Side-chain changes at the interface between an antibody Fv and TonB

The target is TonB from Azospirillaceae, possibly just one domain of it: MSDLEPLFRPRLQYPERALRLRREGRVIVEFRIGNDGAPQDVRVVEAIPPGLFEQSALRYAAGLRYHPGEKPPHPAETMGRERDRQRLEVRFEMRGQA

The starting Fv is: VH: QVQLQESGPGLVKPSETLSLTCTVSGFLDGNYSWHWVRQAPGKGLEWLGVIMGGGNTKYNTPFTSRLTISVDTSKNQFSLKLSSVTAADTAVYYCARRDDTPIDHWGQGTLVTVSS VL: EIVLTQSPDFQSVTPKEKVTITCRASQSVEDYLHWYQQKPDQSPKLLIKHANELLSGIPSRFSGSGSGTDFTLTINSLEAEDAATYYCQQGYRTPLTFGQGTKLEIK

Predicted complex (target, then binder):
Amino acid sequence: MSDLEPLFRPRLQYPERALRLRREGRVIVEFRIGNDGAPQDVRVVEAIPPGLFEQSALRYAAGLRYHPGEKPPHPAETMGRERDRQRLEVRFEMRGQA
Amino acid sequence: QVQLQESGPGLVKPSETLSLTCTVSGFLDGNYSWHWVRQAPGKGLEWLGVIMGGGNTKYNTPFTSRLTISVDTSKNQFSLKLSSVTAADTAVYYCARRDDTPIDHWGQGTLVTVSS
Amino acid sequence: EIVLTQSPDFQSVTPKEKVTITCRASQSVEDYLHWYQQKPDQSPKLLIKHANELLSGIPSRFSGSGSGTDFTLTINSLEAEDAATYYCQQGYRTPLTFGQGTKLEIK
């Protein structure tokens, strides 16, 4: 089974402005899974189109919950940059709305 | 209608930091994104980057190591800093607002010359 | 990065004639293609958004068409005040990019 499946996925909120403008899109976010199972360092890698969906995608990703780790890594043991970031595509589609 | 006005020094020495501020009439509405675009003399338009309502930024690839865009909501301003400038950075700099997907409002532009 | 290539780079035009400017994208931008007019010593002005939506206050002689990769700006009866440089711009993905521009002059 995938050890990176979330225990909880919040509802994806369609931005009101994008709904009113009838715009669709997608956002690629990156984050790491914290020892408590909460996403950390959540950031937007790409938004298509940019400017409409980023905040909703960030809120969705930040609300994901994963299995907690057993023990947080000691800071001295993690020198250099984190390289195990998770990547997720968040899609905004108006299926069944027309 | 929204008005945007660039301000800052018109002359910057090589290797120093170019610093510009855009003042927005009214307030910095979080439903819009706020952009910097430049145009070298006699050349086309080049997108530099954006700051969005949550403070998130995105920079054009050649500028990721030198460019910082920031916002001061209390002053209705957003700013550009471009470090380590050369003569190639001489251009008219525009601040701009983006609504839907087009940039719908532009400042007047300000010429910045990089010269000794 | 999405490259936008305009054609022609330059055109000298007699008043009242029809002018056609094209913009080709290196990959699909759907309808996120916008057109701007820039007169000498002025900032750009948005004319058409989303390929074909004319902005309020822009004369009806301007029109736009296309989707995906091939787009056209048309001026059906050129006026002297239309002498300017015209840019297409894609808002589909970052970095946002502009065409190289098309300069129109009046004969």

The site combines a hydrophobic stretch of the target (Ile48, Pro49, Pro50, Gly51 and Leu52) with strand residues Val44 to Glu46 and helical residues Glu54, Gln55 and Leu58. Target Arg17, Arg23 and Arg26 add positive charge, with Leu21 among them. Numbering is sequential along each chain and follows no antibody scheme. All structures are models, and the effects on binding are computed from them rather than measured. Each candidate is made from and compared with the baseline, the best design so far.

Candidate 1 combines light H50A and light R93Y. Light His50 hydrogen-bonds to and rests against target Arg23, while light Arg93 forms a salt bridge with target Glu46 and contacts Ile48. The pair is predicted to diminish binding. The model cannot place this variant reliably, so its contacts are unknown, but giving up two polar partners is a plausible cost.

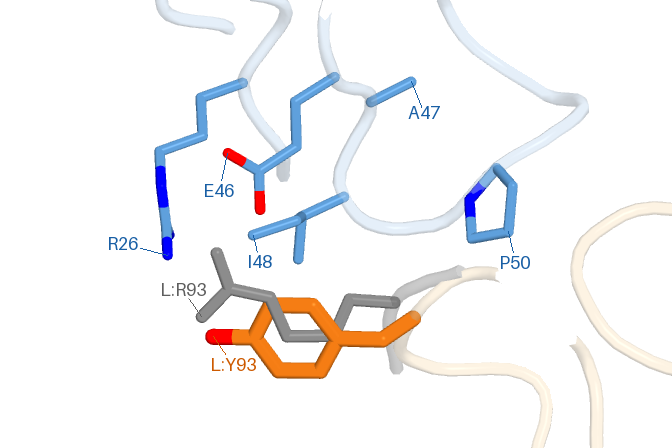
Light R93Y is shown with target Arg26, Glu46, Ala47, Ile48 and Pro50, the old side chain in gray, the new in orange and the target in blue. In every panel, a dashed line is a polar contact in that particular model; the text counts only contacts that most of the models share.

Candidate 2 carries heavy D99Y and light R93M, replacing residues that form salt bridges with target Arg17 and Glu46, respectively. Predicted affinity decreases. No dependable binding geometry emerges, though neither neutral replacement could preserve an ion pair.

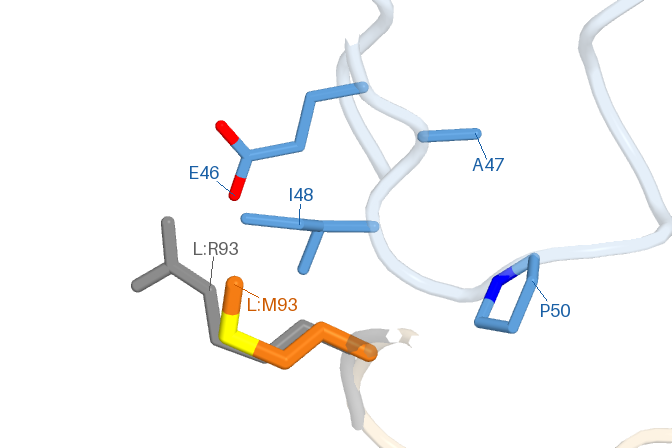
Light R93M is shown near target Glu46, Ala47, Ile48 and Pro50.

Candidate 3 makes heavy N56L and light E53D. Heavy Asn56 only grazes target Leu58, as light Glu53 does target Arg23. The modelled interaction gets much stronger, and this becomes the baseline. Heavy Leu56 lies against target Glu54 and Leu58, light Asp53 has no consistent contact, and light Arg93 now sits near the like-charged target Arg26. Hydrophobic coverage of the helix is the likeliest benefit, although the changes are not tested separately.

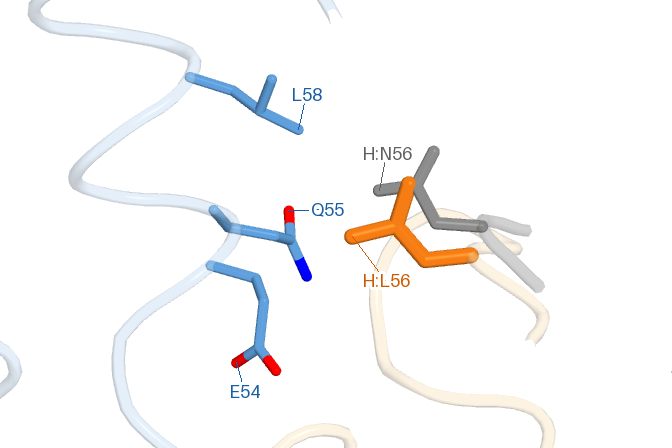
Heavy N56L is shown beside target Glu54, Gln55 and Leu58.

Candidate 4 pairs heavy G53N with light Y32R. Heavy Gly53 makes a backbone hydrogen bond to target Gln55, and light Tyr32 leans on target Arg23 and Pro49. This is computed to be strongly unfavorable. The binding geometry is uncertain, but trading an aromatic ring for a positive charge beside target Arg23 could both remove packing and add repulsion.

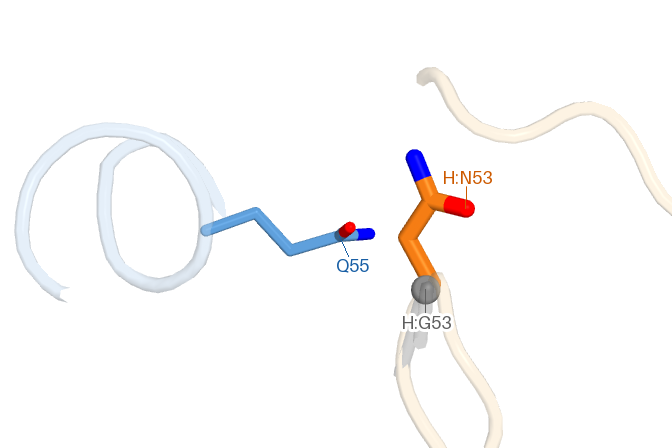
Heavy G53N is laid onto the baseline's pose, next to target Gln55.

Candidate 5 has heavy L56N and light Y92H. Heavy Leu56 covers target Glu54 and Leu58, while light Tyr92 hydrogen-bonds to target Arg26 and contacts Ile48. Predicted affinity decreases sharply. There is no trustworthy structure to inspect, but both replacements probably offer less nonpolar surface to the target.

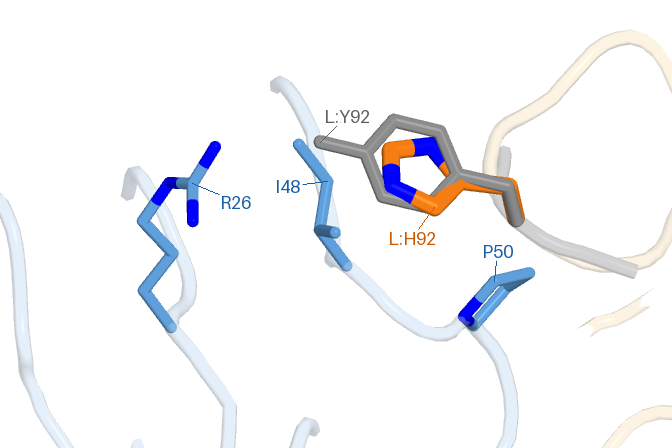
Light Y92H is shown with target Arg26, Ile48 and Pro50.

Candidate 6 introduces heavy R98V and heavy D100N. Heavy Arg98 touches target Pro50 and hydrogen-bonds to its backbone, and heavy Asp100 contacts target Leu21 and forms a salt bridge with Arg23. The changes are predicted to boost binding, and both enter the baseline. Heavy Val98 has no lasting target contact, heavy Asn100 sits against target Leu21 and Leu52, and light Asp31 picks up a salt bridge with target Arg23. Removing a positive charge facing an arginine-rich site may help, but the contacts do not clearly explain the gain.

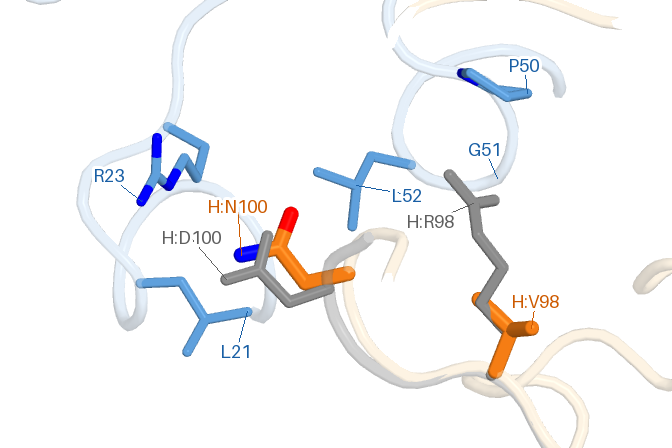
Heavy D100N and R98V are shown with target Leu21, Arg23, Pro50, Gly51 and Leu52.

Candidate 7 makes heavy S33N and heavy N100D. Heavy Ser33 has no regular partner on the target, and heavy Asn100 touches target Leu21 and Leu52. The combination is predicted to stabilize the complex and becomes the baseline. Heavy Asn33 reaches target Gly51 and hydrogen-bonds to its backbone. The restored heavy Asp100 pairs with target Arg23 again, while light Asp31 and Tyr32 let go of that arginine. Heavy Lys58 also gains a hydrogen bond to the backbone of target Val44. Since heavy Asp100 was already in lower-ranked designs, the new backbone bonds seem the likelier explanation.

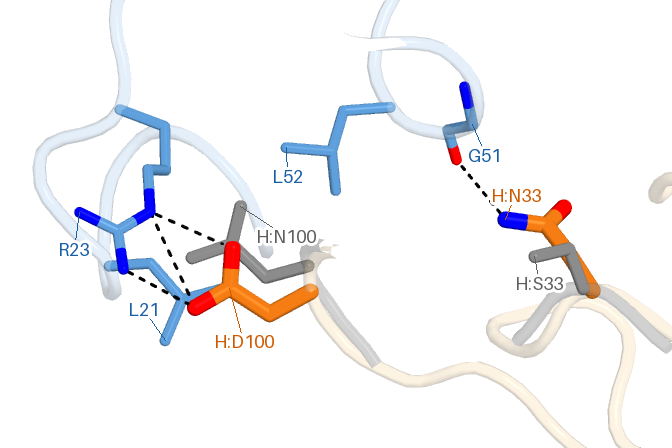
Heavy N100D and S33N are shown with target Leu21, Arg23, Gly51 and Leu52.

Candidate 8 carries light H50I and light T94L. Light His50 hydrogen-bonds to target Arg23, and light Thr94 rests on target Pro50. Predicted affinity is about the same, so the baseline stays. Light Ile50 hardly reaches target Arg23, light Leu94 keeps the proline contact, and heavy Lys58 loses its bond to target Val45. Light Tyr32 regains contact with target Arg23, perhaps offsetting the losses.

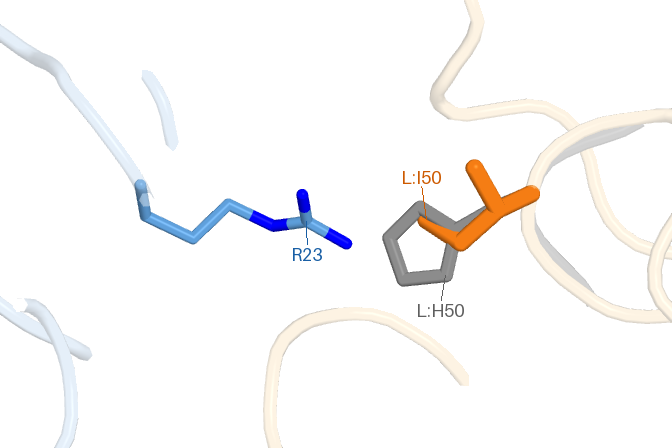
Light H50I is shown beside target Arg23.

Candidate 9 combines heavy G53R and light Y92F, at positions that hydrogen-bond to target Gln55 and Arg26, respectively. The modelled interaction is essentially unchanged, and neither is kept. Heavy Arg53 retains the backbone bond and lies against target Gln55, so glycine is not required. Light Phe92 loses the hydrogen bond but still covers target Ile48, suggesting that the ring matters more than the hydroxyl.

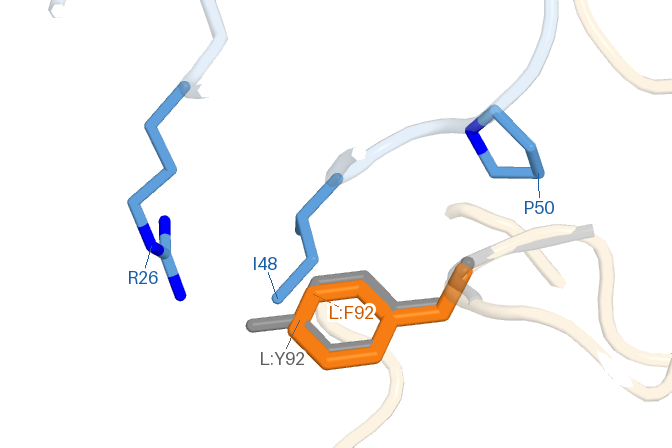
Light Y92F is shown with target Arg26, Ile48 and Pro50.

Candidate 10 makes heavy M52R and light G91M. Heavy Met52 lies over target Gly51 and Glu54, and light Gly91 just brushes target Pro49 and Pro50. Together they are predicted to destabilize the complex severely. The model settles on no convincing arrangement. A buried charge or crowding near the prolines could be responsible.

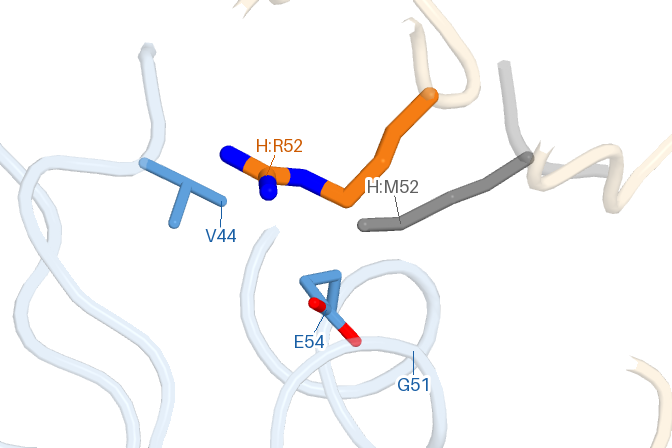
Heavy M52R is shown near target Val44, Gly51 and Glu54.

Candidate 11 has heavy M52Y and heavy T101F. The methionine contacts target Gly51 and Glu54, and the threonine contacts target Pro49. The modelled interaction gets much weaker. Yet both rings keep those contacts, heavy Tyr52 adds a hydrogen bond to target Glu54, heavy Phe101 reaches target Leu52, and further contacts appear at target Arg17 and Arg23. Against that, heavy Gly53 and Lys58 lose their bonds to target Gln55 and Val44. The bulk may shift the heavy chain, but the contacts do not account for so large a drop.

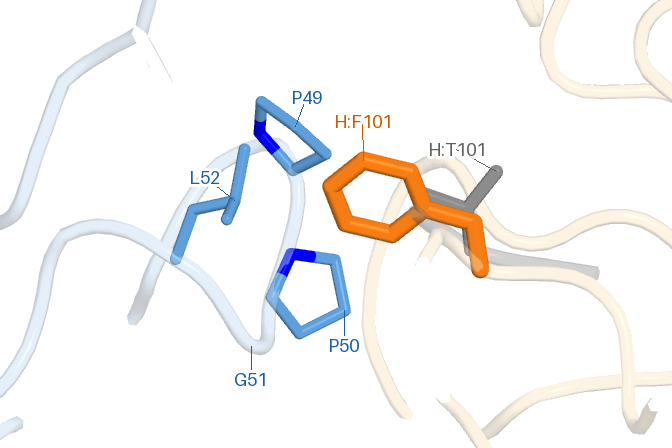
Heavy T101F is shown with target Pro49, Pro50, Gly51 and Leu52.

Candidate 12 pairs heavy N33A with heavy M52Y. Both old residues touch target Gly51, the asparagine also bonding to its backbone. The result is computed to be unfavorable. Heavy Ala33 makes no stable contact, and heavy Tyr52 touches target Gly51 but not Glu54. The lost hydrogen bond and a poorly fitting ring may both contribute.

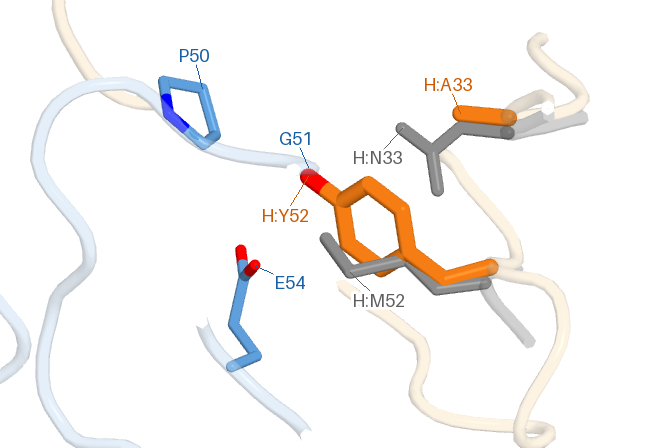
Heavy M52Y and N33A are shown with target Pro50, Gly51 and Glu54.

Candidate 13 introduces heavy D99N and light Y92F. Heavy Asp99 forms a salt bridge with target Arg17, and light Tyr92 engages target Arg26 and Ile48. Predicted binding holds level, leaving the baseline in place. Heavy Asn99 hydrogen-bonds to target Arg17, which heavy Tyr32 now also touches, and light Phe92 stays on target Ile48. A neutral polar partner apparently serves that arginine adequately.

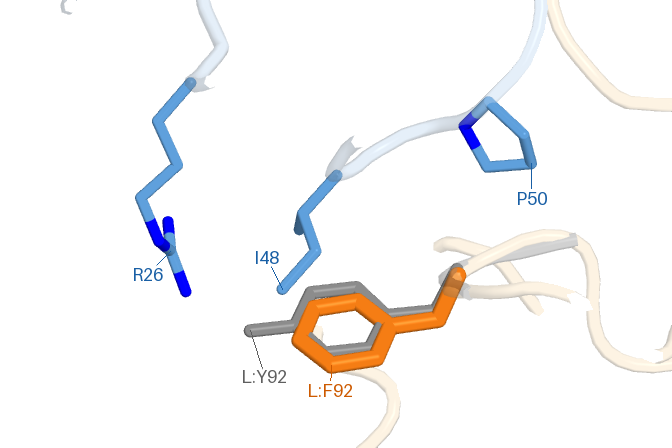
Light Y92F is shown beside target Arg26, Ile48 and Pro50.

Candidate 14 combines heavy D99N with light Y32F. The aspartate pairs with target Arg17, and the tyrosine rests on target Pro49. The computed effect is roughly neutral, and the baseline stands. Heavy Asn99 again substitutes a hydrogen bond, while light Phe32 contacts target Arg23 and Pro49, so this hydroxyl also looks dispensable.

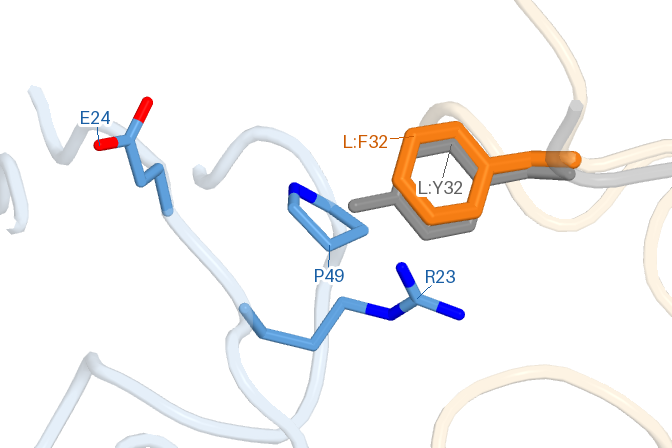
Light Y32F is shown with target Arg23, Glu24 and Pro49.

Candidate 15 makes light Y32D and light R93K. Light Tyr32 covers target Pro49, and light Arg93 engages target Glu46 and Ile48 while lying near Arg26. These changes are predicted to diminish binding. Light Asp32 gains a salt bridge with target Arg23 but leaves the proline. Light Lys93 keeps both useful contacts without the close like charge, and heavy Lys58 loses its bond to target Val44. The ring on the proline is probably worth more than another ion pair.

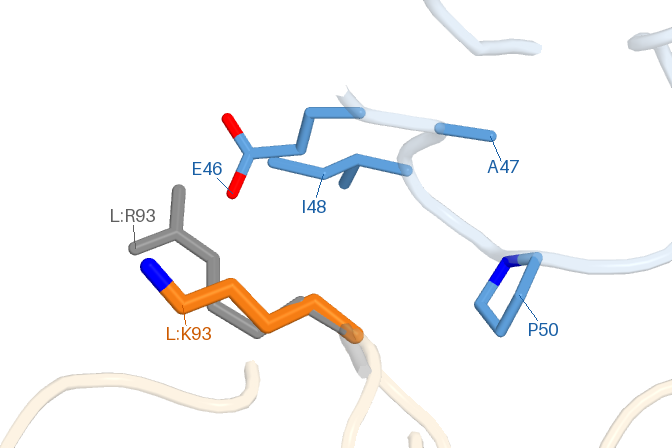
Light R93K is shown with target Glu46, Ala47, Ile48 and Pro50.

Candidate 16 carries light H50V and light Y92Q, replacing the hydrogen-bond partners of target Arg23 and Arg26. Predicted affinity decreases. Light Val50 scarcely meets target Arg23, and light Gln92 keeps only the contact with target Ile48, although light Glu30 gains a salt bridge with target Arg26. Since isoleucine and phenylalanine are tolerated at these positions in other pairings, reduced nonpolar surface is a likelier cause than the missing hydrogen bonds.

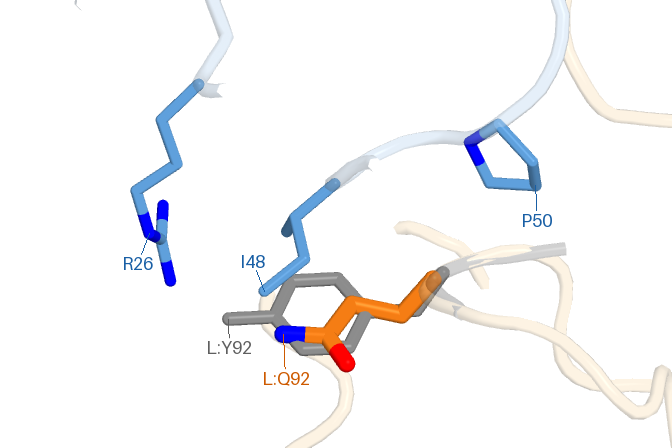
Light Y92Q is shown near target Arg26, Ile48 and Pro50.

Candidate 17 has heavy N33L and heavy K58F. Both old side chains hydrogen-bond to target backbone, the asparagine at Gly51 and the lysine at Val44 and Val45. The modelled interaction gets weaker. Heavy Leu33 and Phe58 still touch target Gly51 and Val44, respectively, but cannot form those bonds. Packing alone seems a poor substitute against exposed backbone.

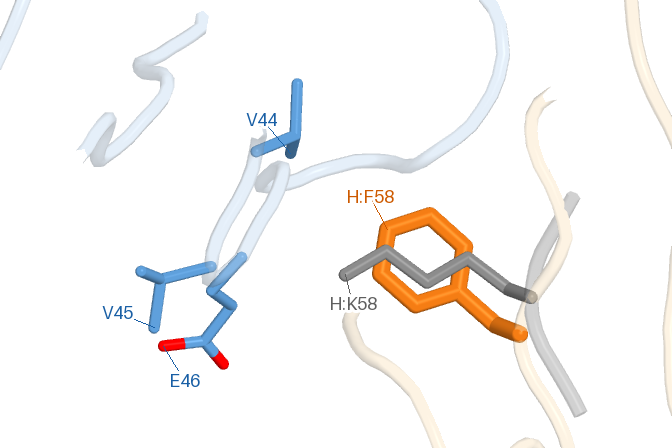
Heavy K58F is shown with target Val44, Val45 and Glu46.

Candidate 18 pairs heavy N31D with heavy K58R. Heavy Asn31 makes only glancing contact with target Arg17, and heavy Lys58 bonds to the backbone of target Val44 and Val45. Predicted affinity hardly moves, and neither change is kept. Heavy Arg58 preserves the backbone bonds, while heavy Asp31 touches target Arg17 and forms a salt bridge with Arg20. That ion pair may be too exposed to water to add much.

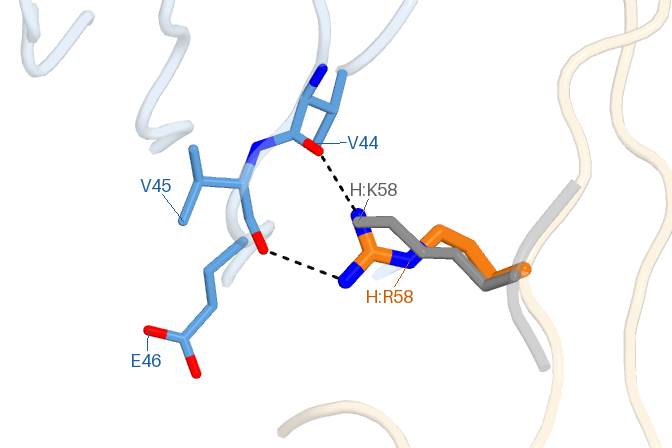
Heavy K58R is shown beside target Val44, Val45 and Glu46.

The top-ranked design is candidate 7, which differs from the start by heavy S33N, N56L and R98V and light E53D. It is predicted to bind far more strongly than the start, and its interface is modelled with confidence.

Its sequence is: VH: QVQLQESGPGLVKPSETLSLTCTVSGFLDGNYNWHWVRQAPGKGLEWLGVIMGGGLTKYNTPFTSRLTISVDTSKNQFSLKLSSVTAADTAVYYCARVDDTPIDHWGQGTLVTVSS VL: EIVLTQSPDFQSVTPKEKVTITCRASQSVEDYLHWYQQKPDQSPKLLIKHANDLLSGIPSRFSGSGSGTDFTLTINSLEAEDAATYYCQQGYRTPLTFGQGTKLEIK

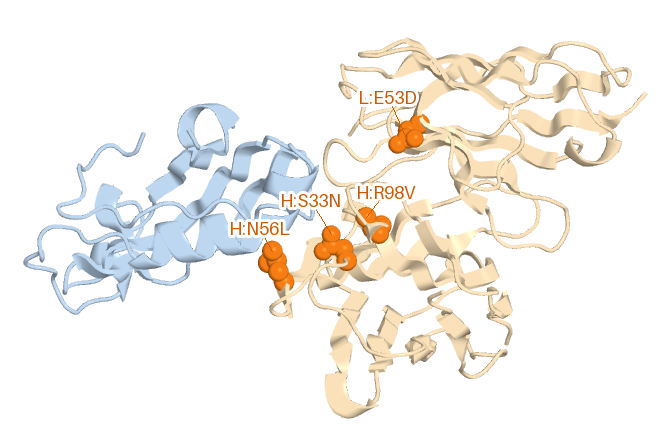
The whole final complex is shown with the target in pale blue, the binder in pale orange and the side chains that differ from the start as orange spheres.

For this target, the predictions favor hydrogen-bonding side chains facing exposed backbone: asparagine at heavy 33 for target Gly51, and lysine or arginine at heavy 58 for target Val44 and Val45. Around target Gly51 and the Glu54 helix they favor nonpolar, nonaromatic residues, methionine at heavy 52 and leucine at heavy 56, with heavy 53 bonding through its backbone to target Gln55. Target Pro49 and Ile48 appear best served by tyrosine or phenylalanine at light 32 and 92.

Among the charged contacts, the favored arrangement has aspartate or asparagine at heavy 99 for target Arg17, heavy Asp100 and light His50 at target Arg23, and a positive residue at light 93 for target Glu46. The top design also has valine in place of arginine at heavy 98. The predictions argue against stripping the light-chain rings, making the backbone partners nonpolar, or adding bulk or charge at heavy 52, heavy 101 and light 91, and extra salt bridges bring no reliable predicted gain. Because every candidate changes two residues, each single-position preference remains an inference.